The target is a bacterial anti-sigma factor antagonist. Its site pairs an exposed strand edge with a helix that carries both hydrophobic and acidic side chains.

Target sequence: MAMRGSLVIGLNTDLDHHLADEIREVIDEVVEERGIRSIIFDFSKVTFMDSSGIGLIMGRYKKMHRTGRIAIVSPCRNVERILQISGLYKIVTVFGELGEAIESCEVHDDQICAGGGRNNAKY

The starting binder is a nanobody: QVQLQESGGGLVQAGGSLRLSCAASGNISDFFLMGWYRQAPGKEREFVAGIRRGITLYADSVKGRFTISRDNAKNTVYLQMNSLKPEDTAVYYCAATSYDGGQKYWGQGTQVTVSS

Backbone model:
Amino acid sequence: MAMRGSLVIGLNTDLDHHLADEIREVIDEVVEERGIRSIIFDFSKVTFMDSSGIGLIMGRYKKMHRTGRIAIVSPCRNVERILQISGLYKIVTVFGELGEAIESCEVHDDQICAGGGRNNAKY
Amino acid sequence: QVQLQESGGGLVQAGGSLRLSCAASGNISDFFLMGWYRQAPGKEREFVAGIRRGITLYADSVKGRFTISRDNAKNTVYLQMNSLKPEDTAVYYCAATSYDGGQKYWGQGTQVTVSS
């Protein structure tokens, strides 16, 4: 059983300890096969993230051999601040809309996804 | 013993829509994760979409075109497939993972064929 490309994870509540544990279990169930290169978190309904959410993202990055790609879509201002303070911007790419994240990961399967939104933006 | 029965497959032209249903013999809120996988001829089975309370998952190839949902009253999980492409042609399998031990149950599959 294989998954190719990216896994899009829709979150419909805040990323606290409870949801972070649920996500770990679900990802492990789905992603244990080879072939996944990127995880895209849709944060459009997320208004807050605590240290459990930070740990989830960091832990997933480490499990993907640091060559995996993590995207965060539509983070609100509070989450953007948390991403900056925590240093997670060093390992995730942020997109304003889901289509941008998917397109960035699809265009070339050799090294894309990274730098699509934030790194290309005039910041 | 858990049984999953898919329905709703068929032949459709590119750009069309189909809705797959997966009826479960047990209460679907008793499963840790329910979802859909697909297998095209000569290819490995691949994840399509999954649903759990608070979480939806999609393969990137289908996000924006496919929507997974559940109806607890009908004990059924659905996959709404829009904007179908020939590349979506496959046998689609419903899958459910139980709590504790992670036992995974599979339906027998329903054929989806998308003609150009």
């Amino acid at each position: 059983m294989a998954m190719r490309g990216s896994l899009v994870i829709g979150l419909n509540t805040d990323l606290d300890h409870h949801l972070a544990d649920e996500i770990r279990e679900v990802i492990d169930e789905v992603v244990e096969e080879r072939g996944i290169r990127s995880i895209i978190f849709d944060f459009s309904k997320v208004t807050f993230m605590d240290s459990s959410g930070i740990g989830l993202i960091m832990g997933r990055y480490k499990k993907m051999h640091r060559t995996g790609r993590i995207a965060i879509v539509s983070p609100c201002r509070n989450v953007e601040r948390i991403l900056q303070i925590s240093g997670l911007y060093k390992i995730v790419t942020v997109f304003g809309e889901l289509g941008e994240a998917i397109e960035s990961c699809e265009v070339h399967d050799d090294q894309i996804c990274a730098g699509g939104g934030r790194n290309n933006a005039k910041y | 013993q858990v049984q999953l029965q898919e329905s709703g497959g068929g032949l459709v032209q590119a750009g069309g829509s189909l809705r797959l249903s997966c009826a479960a013999s047990g209460n679907i809120s008793d499963f840790f994760l329910m979802g859909w996988y697909r297998q095209a001829p000569g290819k490995e089975r691949e994840f399509v979409a999954g649903i759990r309370r608070g979480i939806t998952l999609y393969a990137d190839s289908v996000k924006g075109r496919f929507t997974i949902s559940r109806d607890n009253a009908k004990n059924t999980v659905y996959l709404q497939m829009n904007s179908l492409k020939p590349e979506d042609t496959a046998v689609y399998y419903c899958a459910a993972t139980s709590y504790d031990g992670g036992q995974k149950y599979w339906g027998q599959g329903t054929q989806v064929t998308v003609s150009s």

Numbering runs sequentially along each chain, not by an antibody scheme. Nothing here is measured: all structures and effects on binding are computed.

Initially, the binder's CDR2 lies along the strand edge, where G54, T56 and Y58 form backbone hydrogen bonds with target N12, G10 and V8. Binder F32, L33, I55 and L57 rest against the helix, while R52 pairs with target E22, and T97 and K104 engage target E29. Each step makes substitutions in the best design so far, the parent, and is judged against it.

The first step is L33K, in CDR1. Basically, it pushes predicted binding sharply downward. The parent's leucine lies against target V26 and E29. A lysine might seem a good partner for that glutamate, but the variant cannot be placed reliably on the target. The likely cost is putting a charge beside the hydrophobic valine. Leucine stays.

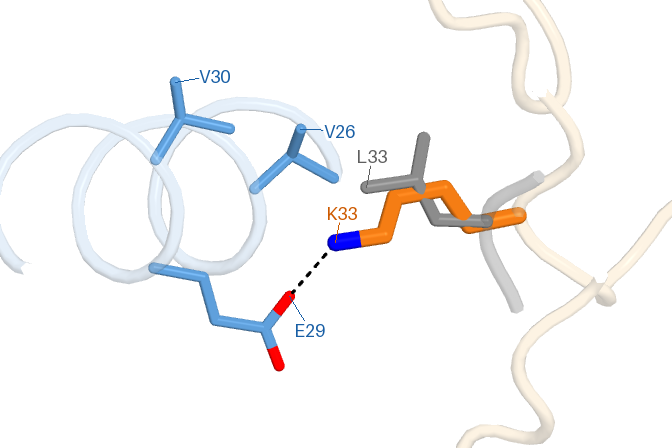
L33K near target V26, E29 and V30, with the old side chain in gray, the new one in orange and target residues in blue. Dashes in these pictures mark polar contacts in a single prediction; some don't hold up in repeat predictions, and the text doesn't count them.

Next come G54D in CDR2 and G101R in CDR3. This variant probably binds more strongly, according to the prediction. D54 keeps the backbone hydrogen bond to target N12 and adds contact with target T13. Where G101 had no lasting partner, arginine forms a salt bridge with target E29 and a hydrogen bond to the backbone of target E25. Both new side chains reach surface that glycine cannot, so either could be responsible. The pair is carried forward in a new parent.

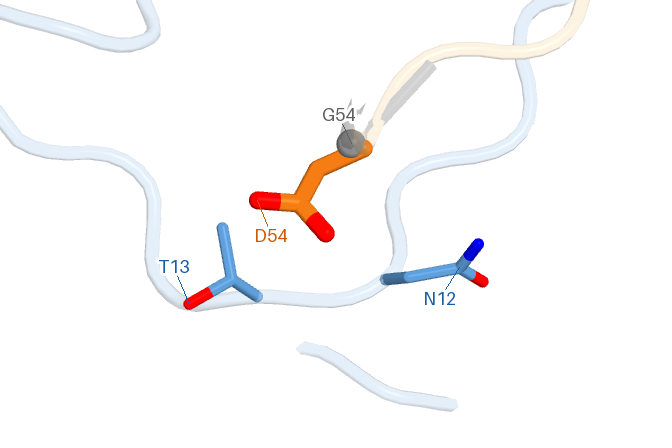
G54D beside target N12 and T13.

Predicted affinity for the K104N variant goes down steeply. This CDR3 lysine forms a salt bridge with target E29, which the shorter, neutral asparagine only grazes. Binder L33 also loses its contact with that glutamate. Position 104 appears to need reach and positive charge, and the lysine is retained.

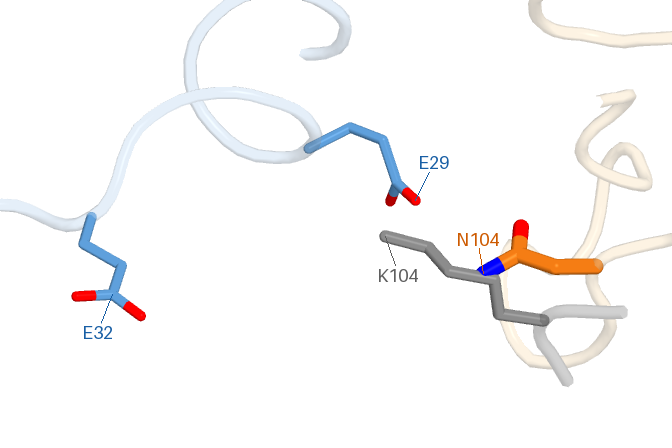
K104N with target E29 and E32.

Computed for I55T with R101S: much weaker binding to the target. In the parent, I55 nestles among target L19, E22, I23 and V26, and R101 pairs with target E29. Threonine brings a hydroxyl into a largely hydrophobic patch, while serine removes a charge. No dependable binding arrangement emerges, and the two effects cannot be separated. Neither substitution is kept.

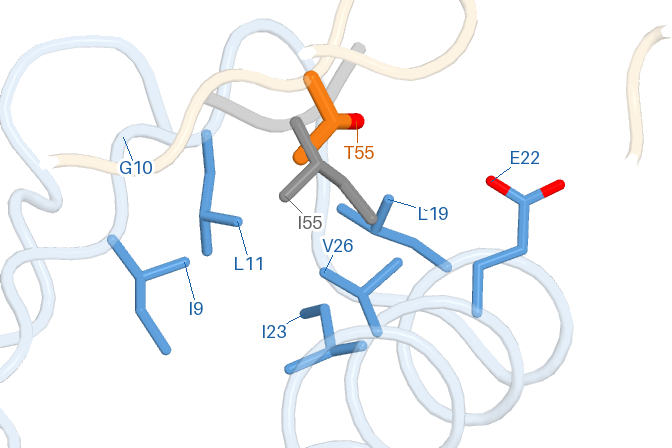
I55T overlaid on the parent's pose, among target L19, E22, I23 and V26.

The following step makes I55V alone, which pushes modelled binding downward. Valine is just one carbon smaller than isoleucine, yet it only brushes target L19, E22 and I23 and no longer reaches target V26. Hydrophobic character alone seems insufficient here, since the side chain must also fill the space. Isoleucine remains.

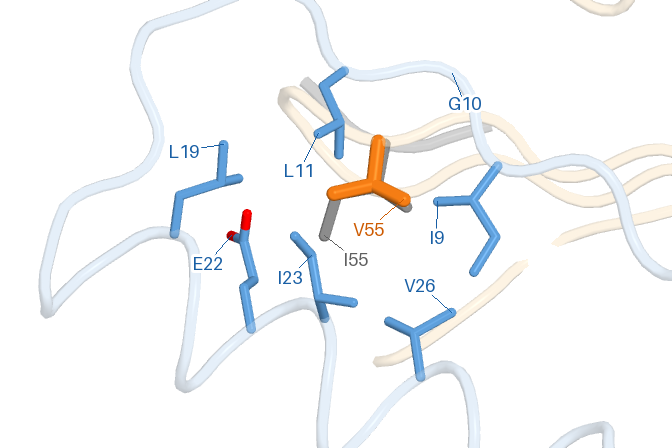
I55V surrounded by target I9, G10, L19, E22, I23 and V26.

The L33Y variant is expected to bind far less strongly. Leucine's fit against target V26 and E29 gives way to a complex with no trustworthy geometry. A bulky ring with a polar tip may be hard to accommodate against this part of the helix. The parent is unchanged.

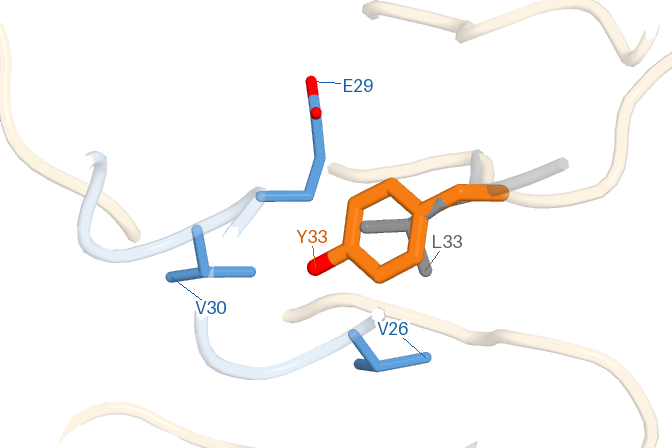
L33Y overlaid on the parent's pose, near target V26, E29 and V30.

When L33Y is combined with T97K in CDR3, predicted affinity goes down. Y33 touches target V26, and K97 replaces threonine's hydrogen bond to target E29 with a salt bridge, but binder F32 loses its hold on target E25 and V26. The drop is smaller than for L33Y alone, suggesting that lysine partly compensates in this setting. Both substitutions are discarded.

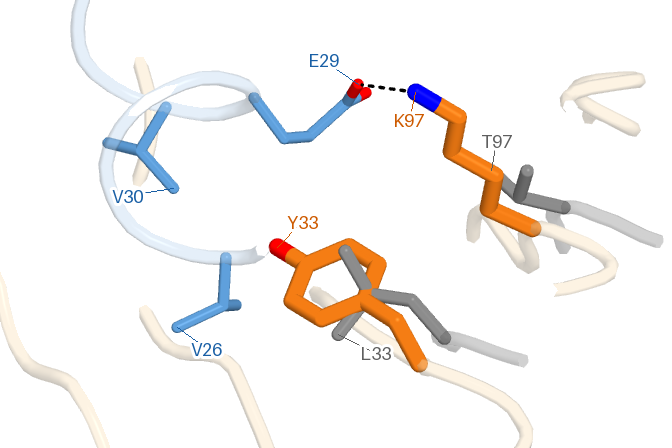
L33Y and T97K facing target V26, E29 and V30.

Computed for L33F with K104R: weaker binding. Phenylalanine retains leucine's partners and adds target V30, while arginine keeps the salt bridge to target E29 and also bonds to its backbone. Farther away, binder R45 and W106 lose contact with target M1. The local gains do not explain the decline, a reminder that extra contacts need not mean a better fit. The parent stands.

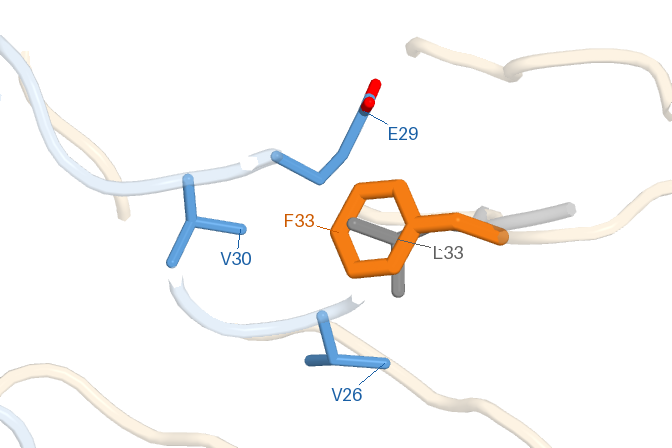
L33F against target V26, E29 and V30.

Two CDR3 substitutions follow, Y99R and G102S. Basically, they push predicted binding upward. Neither position holds a lasting contact with the target before or after, although binder D60 gains one with target I102. Added positive charge may suit the acidic helix, or serine may restrain the loop, but the contacts leave the cause open. Both substitutions pass into the new parent.

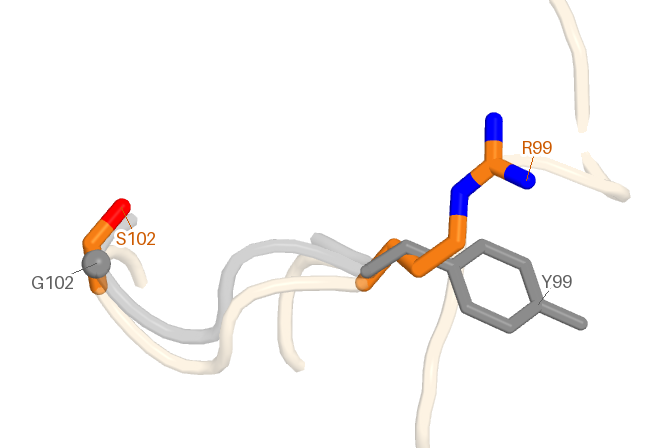
Y99R and G102S, with no target residue near enough to be drawn.

The variant carrying F32E and L57I probably binds much less strongly, as modelled. F32 covers target E25 and V26, whereas glutamate finds no stable partner, plausibly because the acidic helix repels it. I57 still meets target L7 and V26 but loses target I9. The salt bridges from binder R52 to target E22 and from binder R101 to target E29 also disappear. Either substitution could contribute, and neither is adopted.

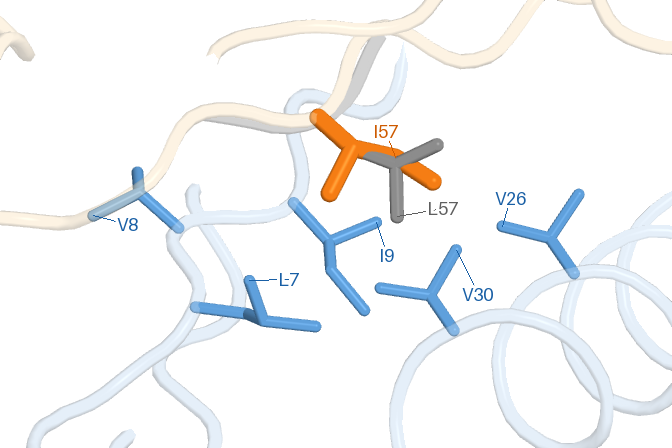
L57I among target L7, V8, I9, V26 and V30.

Predicted affinity for the L57F and T97L variant falls a long way. F57 keeps leucine's contacts with target L7, I9 and V26, but binder D54 loses its backbone pairing with target N12, perhaps because the larger ring shifts CDR2. L97 still touches target E29 but lacks the hydroxyl that let threonine donate a hydrogen bond. The parent keeps L57 and T97.

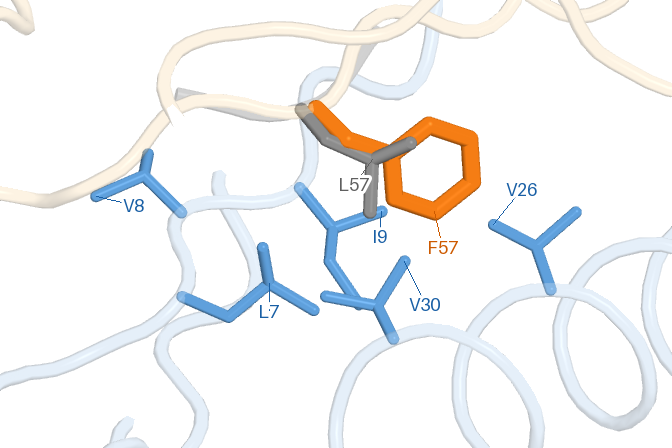
L57F with target L7, I9 and V26.

Computed for R101N: essentially unaltered binding. Arginine's salt bridge to target E29 dwindles to a glancing contact, while binder L33 and I55 pick up target V26 and L11, respectively. This bridge appears more dispensable than the one made by binder K104, even though both involve the same glutamate. With nothing gained, R101 stays.

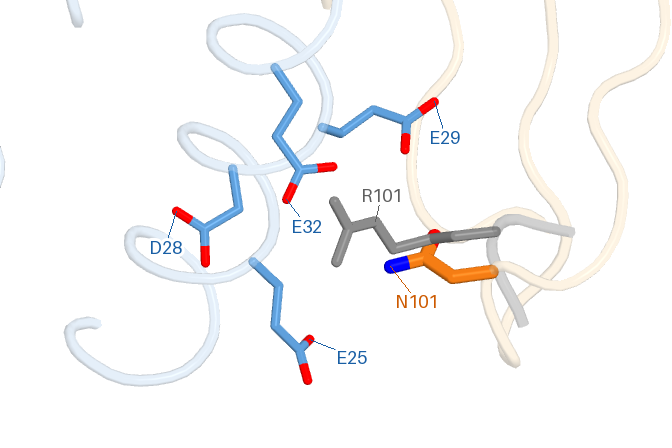
R101N near target E25, D28, E29 and E32.

In CDR2, R53G moves predicted binding basically nowhere. The parent's arginine forms a salt bridge with target E22, and glycine offers no lasting contact in its place. An exposed ion pair can be worth little, because both charges are already well served by water, and that may apply here. The parent is retained.

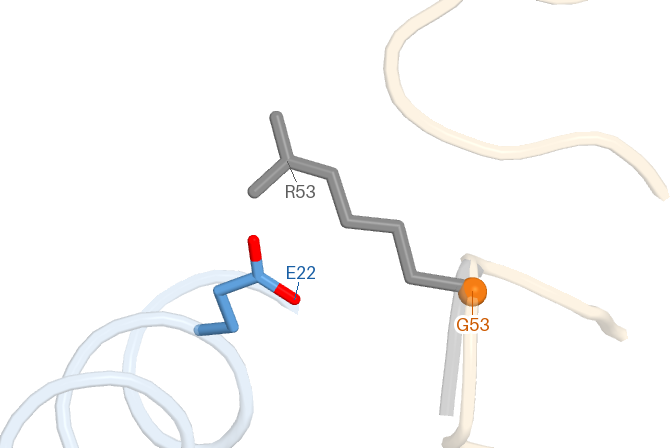
R53G beside target E22.

The I55Q and R101Y variant is expected to bind far less strongly. Glutamine puts a polar amide where isoleucine meets target L19, I23 and V26, and tyrosine cannot reproduce arginine's salt bridge to target E29. The variant finds no convincing position on the target and is dropped. This fits a need for hydrophobic bulk at position 55, although the step does not isolate it.

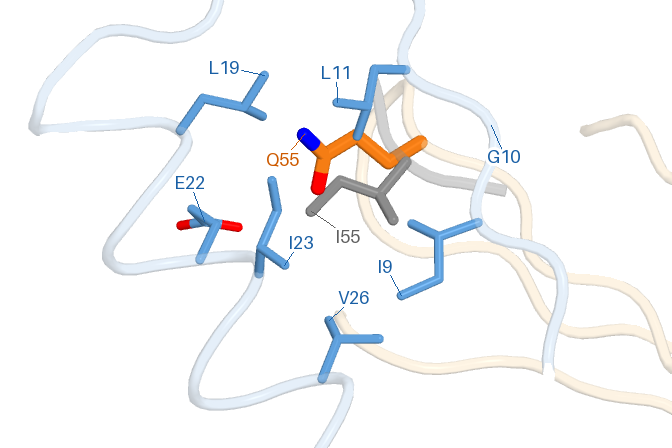
I55Q overlaid on the parent's pose, among target L19, E22, I23 and V26.

For F32N together with T97R, predicted affinity goes down. R97 gains a salt bridge to target E29 in place of threonine's hydrogen bond, but N32 merely skims target E25, where phenylalanine covered both it and target V26. One reading is that another charge pair cannot repay the lost aromatic packing. Neither substitution goes forward.

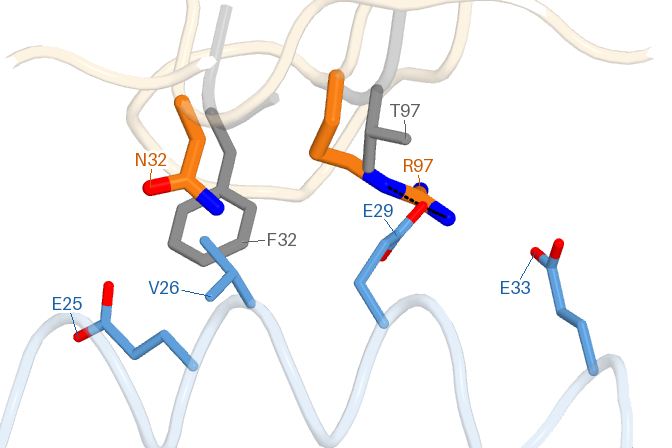
T97R and F32N with target E25, V26, E29 and E33.

Computed for D54E: about the same binding to the target. Glutamate preserves both the backbone hydrogen bond to target N12 and the packing against target N12 and T13. Main-chain pairing does not directly depend on side-chain length, which probably explains the tolerance. Aspartate remains in the parent.

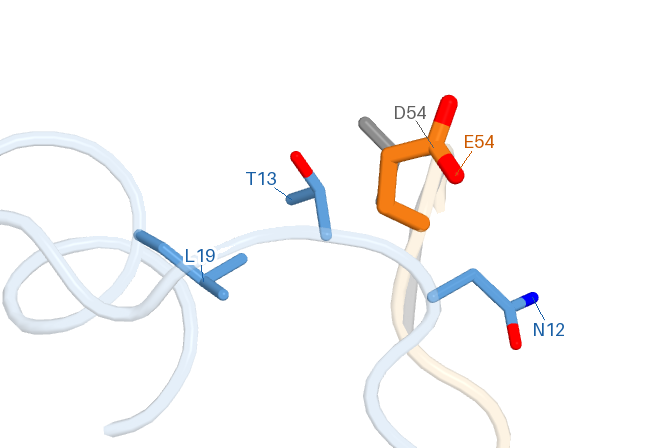
D54E next to target N12, T13 and L19.

Together, R53F and R101Y push modelled binding downward. F53 scarcely reaches target E22, and Y101 lies against target E25 and E29, bonding to the backbone of the former. Both arginine salt bridges are gone. Since each arginine could be replaced singly without clear cost, either losing both charges or introducing the rings may be the problem. The parent stands.

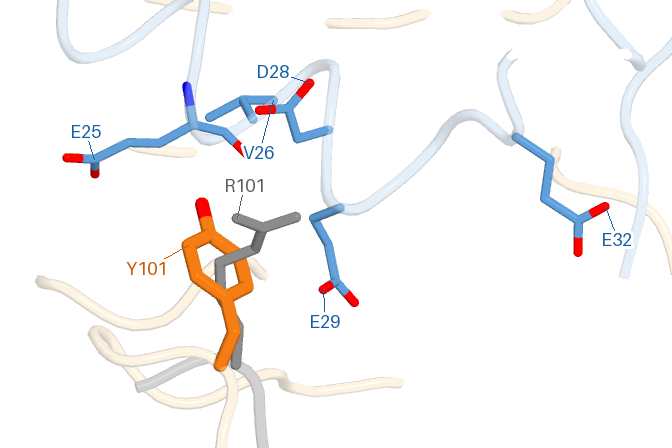
R101Y alongside target E25, V26, D28, E29 and E32.

The F32Y and T97V variant probably binds less strongly, by the computation. Y32 keeps the ring's packing and adds hydrogen bonds to target E25 and the backbone of target V26. Valine resembles threonine in shape but cannot supply its hydrogen bond to target E29. That loss, or the cost of removing water from the tyrosine hydroxyl, may outweigh the new bonds. Both are set aside.

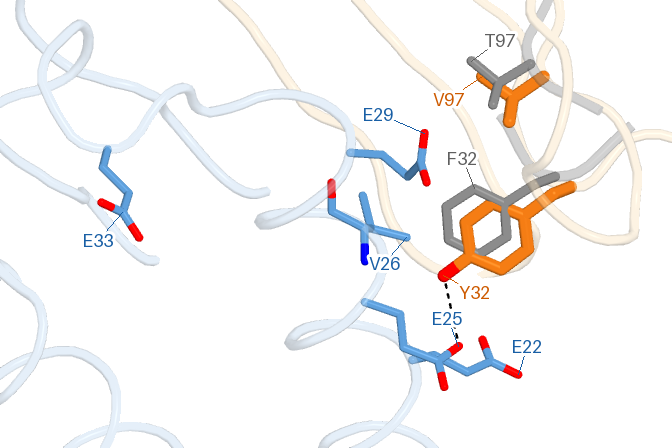
F32Y and T97V near target E22, E25, V26 and E29.

Predicted affinity for the R53P variant goes up. Proline gives up the salt bridge to target E22 and makes only faint contact with target N12, so contacts do not account for the gain. Glycine removed the same bridge without benefit, which suggests that proline's constrained backbone helps hold CDR2 in a shape suited to the strand edge. R53P is kept.

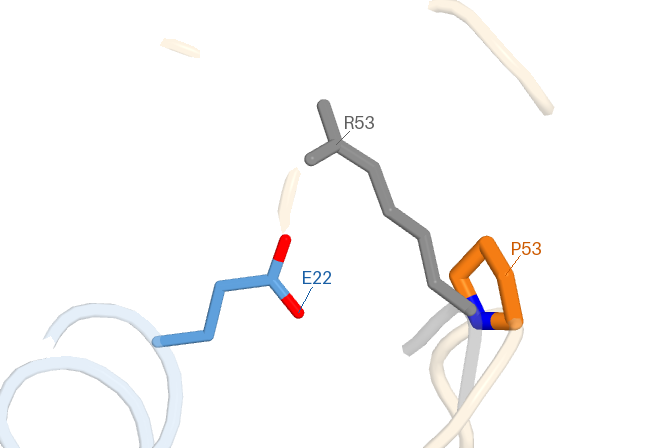
R53P with target E22.

The best design overall carries R53P, G54D, Y99R, G101R and G102S. It has a confidently modelled interface and is predicted to bind far better than the starting nanobody.

Its sequence is: QVQLQESGGGLVQAGGSLRLSCAASGNISDFFLMGWYRQAPGKEREFVAGIRPDITLYADSVKGRFTISRDNAKNTVYLQMNSLKPEDTAVYYCAATSRDRSQKYWGQGTQVTVSS

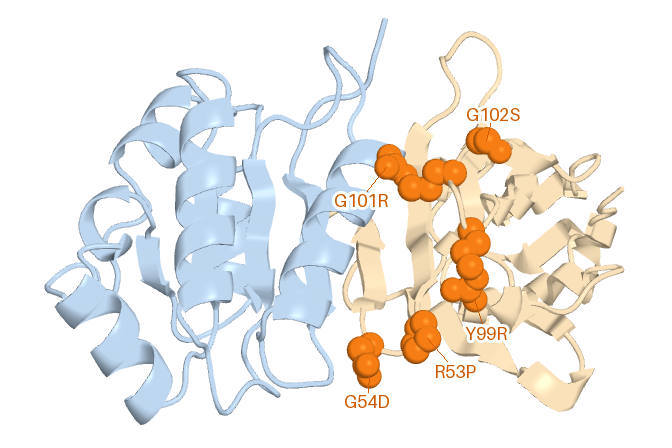
The whole final complex, with the target in pale blue, the binder in pale orange and side chains that differ from the start as orange spheres.

Against this target, the predictions favor a binder that pairs its backbone with the strand edge through positions 54, 56, 58 and 60. Proline is favored at 53, and aspartate and glutamate serve about equally at 54. Beside this pairing, the preferred side chains are hydrophobic and closely sized: isoleucine at 55 against target L19 and I23, and leucine at 33 against the helix. Binder F32 and L57 also appear worth preserving, though they were changed only alongside other positions.

For the acidic helix, the favored design keeps R52 on target E22 and surrounds target E29 with T97, R101 and K104. The evidence is strongest for a long, positive side chain at 104. Every variant lacking T97 fares worse, but each carries another substitution, while position 101 tolerates asparagine. R99 and S102 are favored as a pair despite having no stable target contact.

The predictions argue against charge or aromatic bulk at 33, a smaller or polar residue at 55, a short neutral residue at 104 and, more tentatively, an acidic or small polar residue at 32. They give little reason to trade well-fitted hydrophobic packing for an additional salt bridge.